Reshaping a nanobody against a DUF4258 protein

The target is a DUF4258 domain-containing protein from Acidiferrobacter sp. SPIII_3. The site centers on strands carrying V59, L70, V72 and Y75, bordered by helix residue H11 and by loops that include Y39 to V43, R62 to E65, V76 to W82, and R89.

Target sequence: MDCSEVKFSGHAVQRMFERDIPKAAIMAIINNGEIIQHYPSGVSVLILGFAGNRPLHVVVARLPEGGTCLVVTTYVPDPQIWSDDYRSRRTP

The binder is a nanobody of 118 residues, with three variable loops, CDR1 to CDR3, on a supporting framework.

Starting sequence: QVQLVESGGGLVQAGGSLRLSCVVSGSIDDIDIMGWYRQAPGKQRELVAAIVDEDFAGYVDSVKGRFTISKDNAKKTVYLQMNSLKPEDTADYFCNLQQYGEEPDDVWGQGTQVTVSS

Everything said here about structure and binding comes from computer prediction, not measurement. Residues are numbered sequentially along each chain, without an antibody numbering scheme. Each mutant is compared with its parent, the best design up to that point. Swaps are always in the binder, and since they come in groups, any explanation is an inference.

The first mutant combines Y59F in CDR2 with Y100D in CDR3, and it is computed to be unfavorable. The parent's Y100 lies against target Y39, S44, V59 and V72 and hydrogen bonds to S44. Aspartate turns instead to target H11 and T73, leaving that largely nonpolar patch. Binder position 59 only grazes the target either way, so the missing ring at 100 is the likelier cause. The starting design remains the parent.

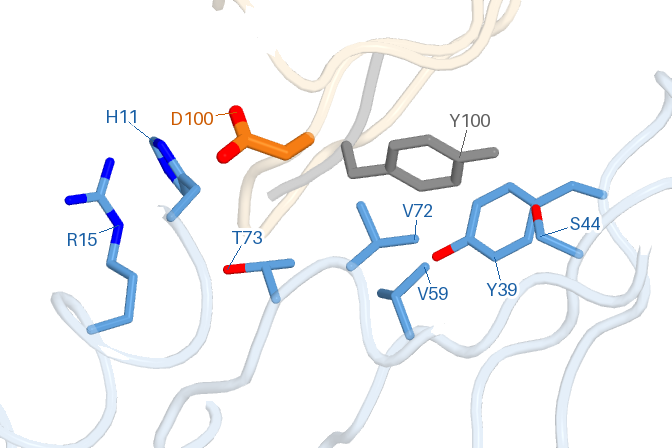
Y100D near target H11, Y39, S44, V59 and V72, with the old side chain gray, the new one orange and target residues blue. Only one of the repeated predictions is pictured each time, with dashes for its possible hydrogen bonds; some don't hold up in repeat predictions, and the text doesn't count them.

D30E with Y100R is inferior by the score. In CDR1, D30 has a hydrogen bond to target H11 and a salt bridge with target R15, while the longer glutamate finds no lasting partner. Arginine at 100 gives up the tyrosine's packing and brings its positive charge near that same R15, where repulsion is plausible.

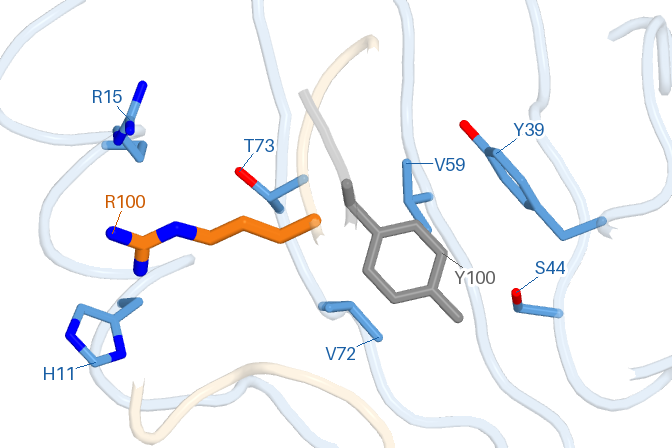
Y100R shown with target R15, Y39, S44, V59 and V72.

Next come D30E, Y59P, G101W and E103N, which together are expected to hurt. Binder E30 rests against target H11 but lacks the aspartate's polar bonds. The large tryptophan at 101 only brushes target Y75, and positions 59 and 103 stay on the fringe. The contacts single out no culprit.

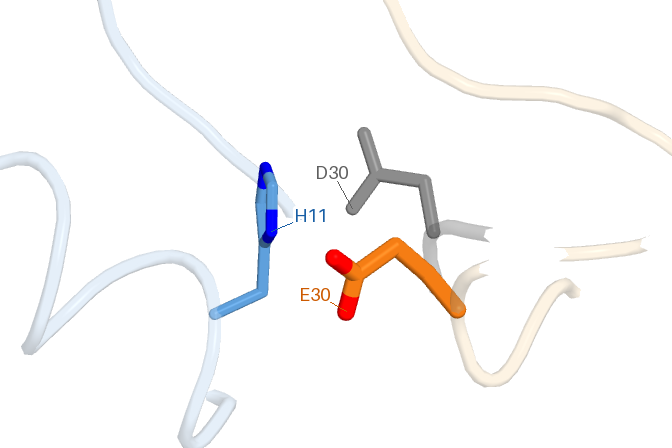
D30E beside target H11, with the old binder laid onto the new pose.

The mutant carrying Y59K, N96Y, Q98E and Y100W also comes out inferior by the score. Binder K59 reaches target E65, Y96 bonds to the backbone of target S41, and E98 bonds to target S41 and S44. Tryptophan at 100 still covers target Y39, V59 and V72 but loses the tyrosine's bond to S44, and framework L47 leaves target V43. Added contacts evidently do not guarantee a better prediction.

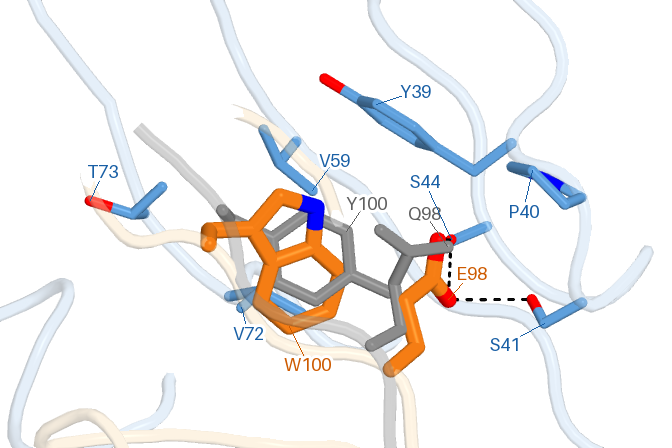
Y100W and Q98E among target Y39, S41, S44, V59 and V72.

Pairing N96P with P104I in CDR3 is computed to be strongly unfavorable, and the model cannot place this binder with confidence. The parent's P104 sits against target Y39 and R89, while N96 hardly meets the target. Proline restricts the backbone, so adding one and removing another may distort the loop, though there are no reliable new contacts to check.

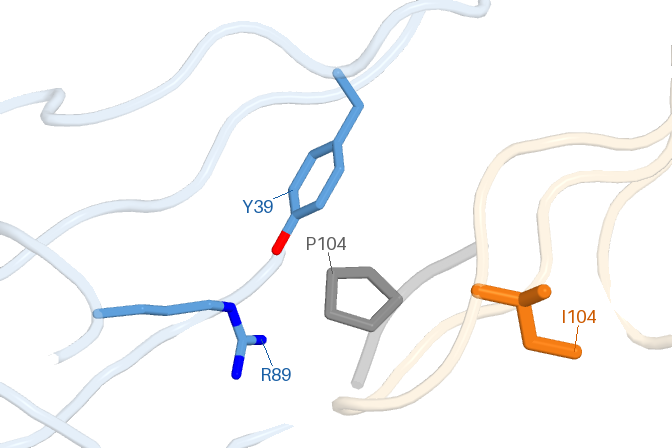
P104I near target Y39 and R89, with the variant laid onto the earlier design's pose.

Y100N and D106E, both in CDR3, are expected to hurt. Asparagine keeps the bond to target S44 and touches Y39 and V59, but no longer reaches V72. Binder E106 stays on target P40 and adds a bond to the S41 backbone. Taken with the tryptophan mutant, this suggests that position 100 benefits from both a broad ring and a polar tip, which tyrosine supplies together.

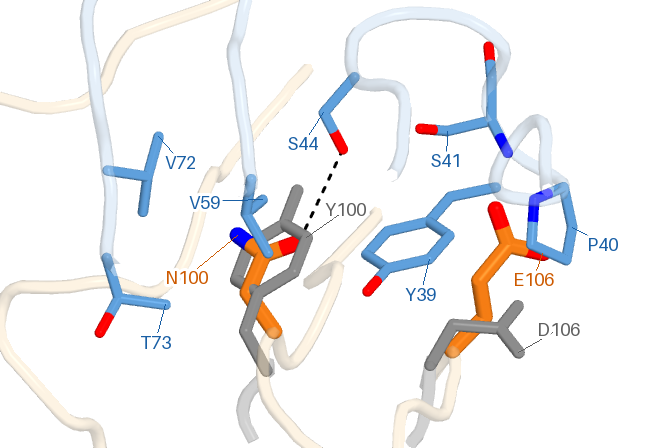
Y100N and D106E with target Y39, P40, S41, S44, V59 and V72.

With E102Y and E103Q, the computed result is unfavorable. Tyrosine at 102 keeps the backbone bond to target R89 but loses the glutamate's packing on I81, and Q103 only skims the surface. The whole binder shifts, taking its I31 off target H11 and V72 and its I33 off V43. A bulky ring may fit poorly at this end of CDR3.

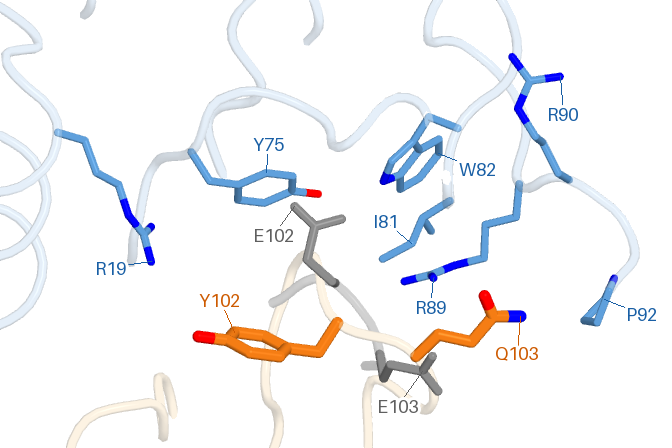
E102Y and E103Q near target Y75, I81, W82 and R89.

F56Y together with E103N is superior by the score. In CDR2, phenylalanine lies on target L70, and tyrosine keeps that contact while also reaching L63, a good pair of nonpolar partners for a ring. Binder N103 remains peripheral, but neighboring E102 now bonds to the backbone of target D78, bringing two negative charges close. Either swap could account for the gain, and both pass into the new parent.

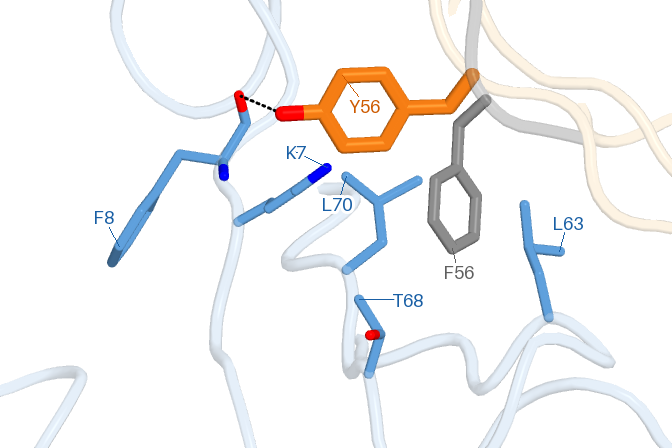
F56Y beside target L63, T68 and L70.

Two CDR2 swaps, D53M and A57D, are computed to be unfavorable. Methionine loses the aspartate's faint contact with target G10 and H11, and position 57 stays at the edge of target L63 and E65. Elsewhere, binder V60 leaves target P64 and Q98 stops packing on target S41. The swapped residues touch so little that the effect may be indirect.

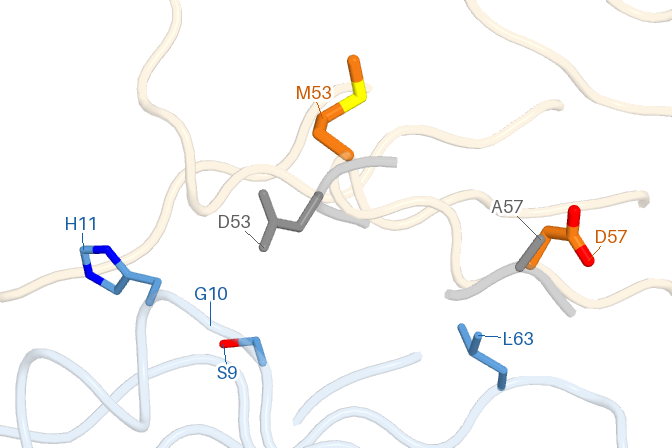
A57D and D53M with target S9, G10, H11 and L63.

G58R plus D106I is expected to hurt badly. Glycine 58 in CDR2 lies just beside target L63, P64 and E65, whereas arginine makes only glancing contact with G42, V43 and R62. Framework L47 and V60 both lose target P64, as though the added bulk pushes that loop away. Isoleucine at 106 keeps target P40 and adds S41, but replaces a polar side chain with a greasy one.

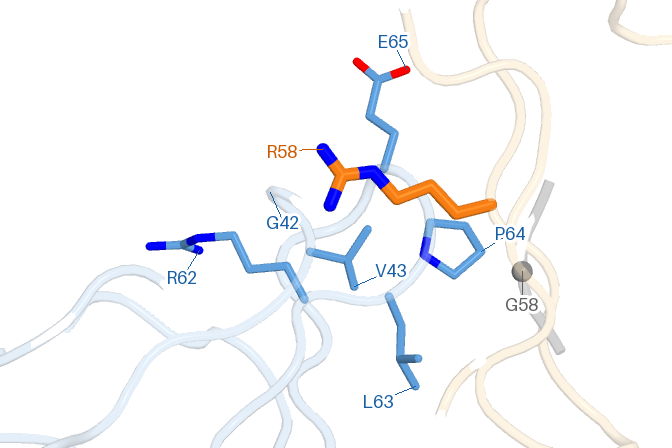
G58R alongside target G42, V43 and R62 to E65.

The next mutant, D30S with E102Q, is computed to be favorable. Binder D30 by now only leans on target H11, and serine lets that contact go. Glutamine at 102 keeps the packing on target Y75 and I81 and the bonds to W82 and the D78 backbone. It loses the backbone bond to R89, but packs against D78 and bonds to the V76 backbone. A neutral amide of the same size plausibly preserves the fit while relieving repulsion from D78. This mutant becomes the parent.

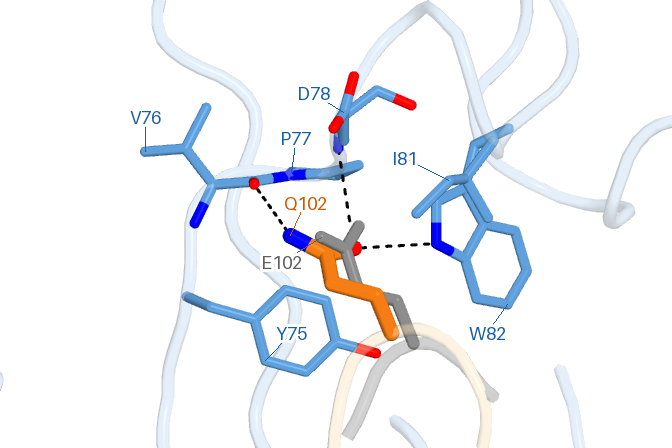
E102Q among target Y75, V76, P77, D78, I81 and W82.

Combining I31A, Q98E, P104L and D106P is far inferior by the score. In CDR1, isoleucine spans target H11, V72 and T73, but alanine reaches only H11. Leucine at 104 gains a backbone bond to target R89 and loses the proline's packing on Y39 and R89. Binder E98 adds bonds to target S41 and S44, and P106 stays on P40. Lost packing in two loops may outweigh the new bonds, and binder Y56 also loosens its hold.

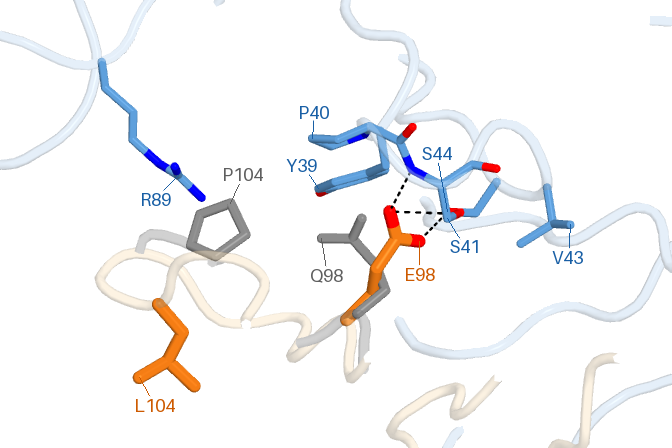
Q98E and P104L near target Y39, S41, S44 and R89.

Q102R and D106F are computed to be very unfavorable. Arginine might seem a natural partner for target D78, yet it abandons the glutamine's whole network and makes just a backbone bond to R89. Phenylalanine at 106 packs on target Y39 and P40. The binder shifts, pulling its I31 from target V72 and T73. As with tyrosine, a larger residue at 102 seems hard to accommodate.

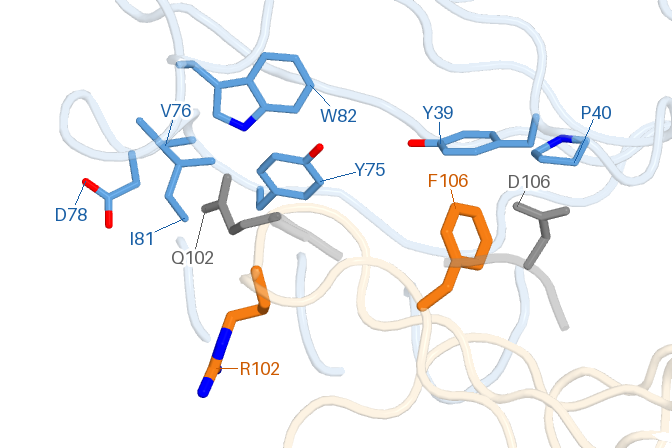
Q102R and D106F with target Y39, P40, Y75, D78, I81 and W82.

For Y56H with P104Q, the expectation is that they hurt a great deal. In this parent, Y56 packs on target L63, T68 and L70 and bonds to the T68 backbone, while the shorter histidine retains only L70. Glutamine at 104 merely brushes target Y39 and R89, where proline sits snugly. Both CDR2 and CDR3 appear to lose support.

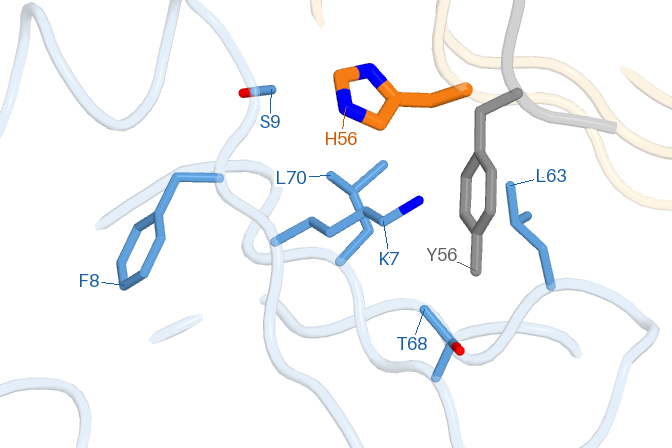
Y56H beside target L63, T68 and L70.

G101S and N103D make a mutant that is inferior by the score. Both CDR3 positions have only slight contact before and after, 101 with target Y75 and 103 around target R89. Between them, binder Q102 stops packing on target D78. Losing a flexible glycine or adding an acid may unsettle the loop, but the contacts cannot say which.

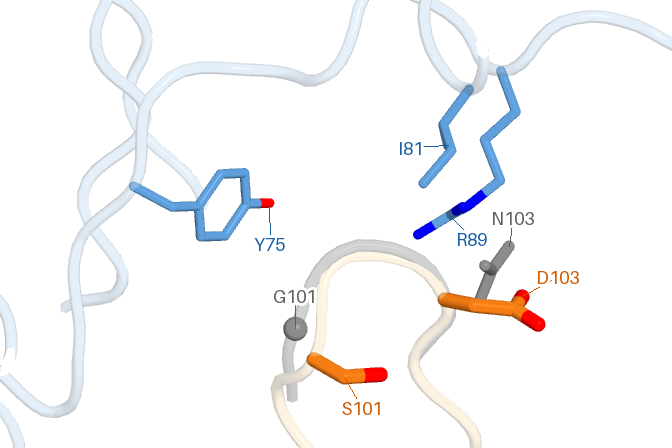
N103D and G101S near target Y75, I81 and R89.

The set I33L, A57T, Y59R and D106N is expected to help. Arginine at 59 packs against target E65 and forms a salt bridge with it, where tyrosine scarcely makes contact. Binder L33 keeps target V43, N106 keeps target P40, and T57 stays marginal. Binder Y56 also gains packing and a hydrogen bond at target A61. The charge pair is an appealing explanation, although no mutant isolates it. All four swaps are carried forward.

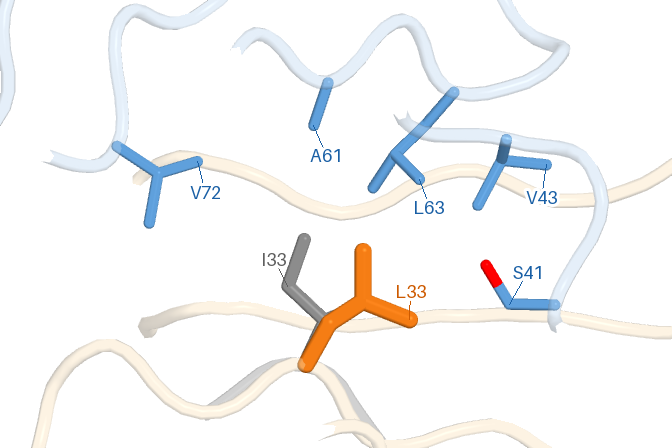
I33L with target S41, V43, A61, L63 and V72.

A50Y with P104A is computed to be highly unfavorable. The small A50 in CDR2 sits against target L63, while tyrosine reaches instead to V43 and the R62 backbone. Binder L47 loses target P64 and Y56 loses target A61, which suggests crowding. Alanine at 104 also gives up the proline's contact with target Y39.

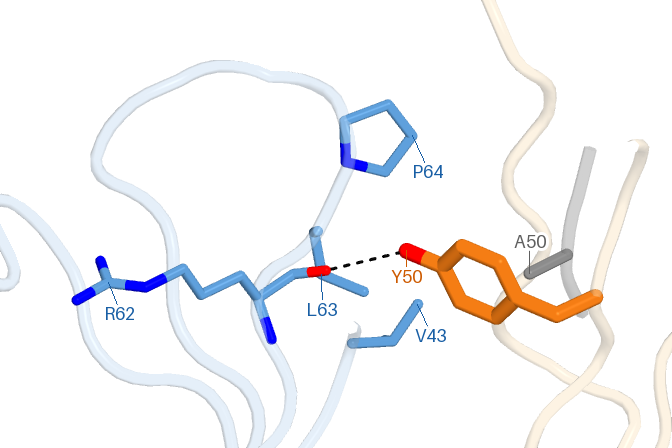
A50Y among target V43, R62, L63 and P64.

A50K, I51V, G58D and P104A together are much inferior by the score. Lysine at 50 trades target L63 for V43, putting a charge by a nonpolar surface. Binder V51 loses a faint touch on target L63, and D58 presses on P64. Meanwhile binder L33, Y37 and L47 lose their holds on target V43, S41 and P64, respectively. Crowding is again plausible, but this mutant shares P104A and the lost Y39 contact with the previous one, so blame cannot be assigned.

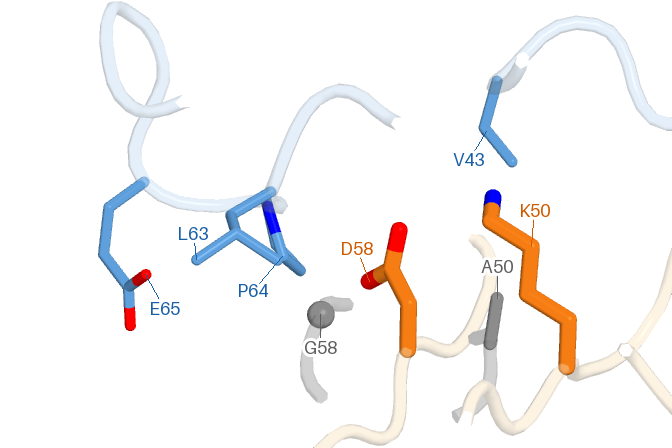
G58D and A50K with target V43, L63, P64 and E65.

The best design overall carries D30S, I33L, F56Y, A57T, Y59R, E102Q, E103N and D106N. It is far superior to the start by the score, and its interface is predicted with confidence.

Final sequence: QVQLVESGGGLVQAGGSLRLSCVVSGSIDSIDLMGWYRQAPGKQRELVAAIVDEDYTGRVDSVKGRFTISKDNAKKTVYLQMNSLKPEDTADYFCNLQQYGQNPDNVWGQGTQVTVSS

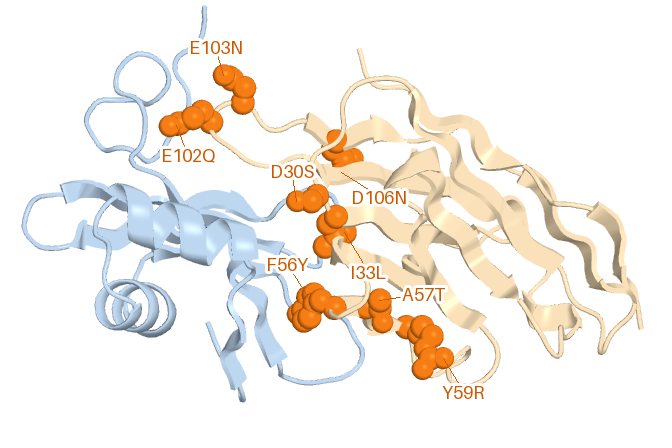
The whole final complex, with the target pale blue, the binder pale orange and side chains that differ from the start as orange spheres.

For this target, the predictions favor a tyrosine at binder position 100, covering target Y39, V59 and V72 and bonding to S44. They favor another at 56, lying across target L63 and L70 and bonding to the nearby backbone. Position 102 does best with neutral glutamine among target Y75, D78, I81 and W82, and position 59 with arginine facing target E65. Nonpolar side chains fill in the rest, with binder I31 on target H11, V72 and T73, L33 on target V43, and L47 on target P64. Binder Y37 bonds to the target's S41 backbone, while Q98 and P104 rest on target Y39.

The predictions disfavor mutants that enlarge binder A50 or G58, put tyrosine or arginine at 102, or put nonpolar residues at 106, where asparagine serves. Every mutant that replaces Y100 is computed to be worse, and every one that replaces P104 far worse, though always alongside other swaps. Extra hydrogen bonds do not appear to make up for losing that packing.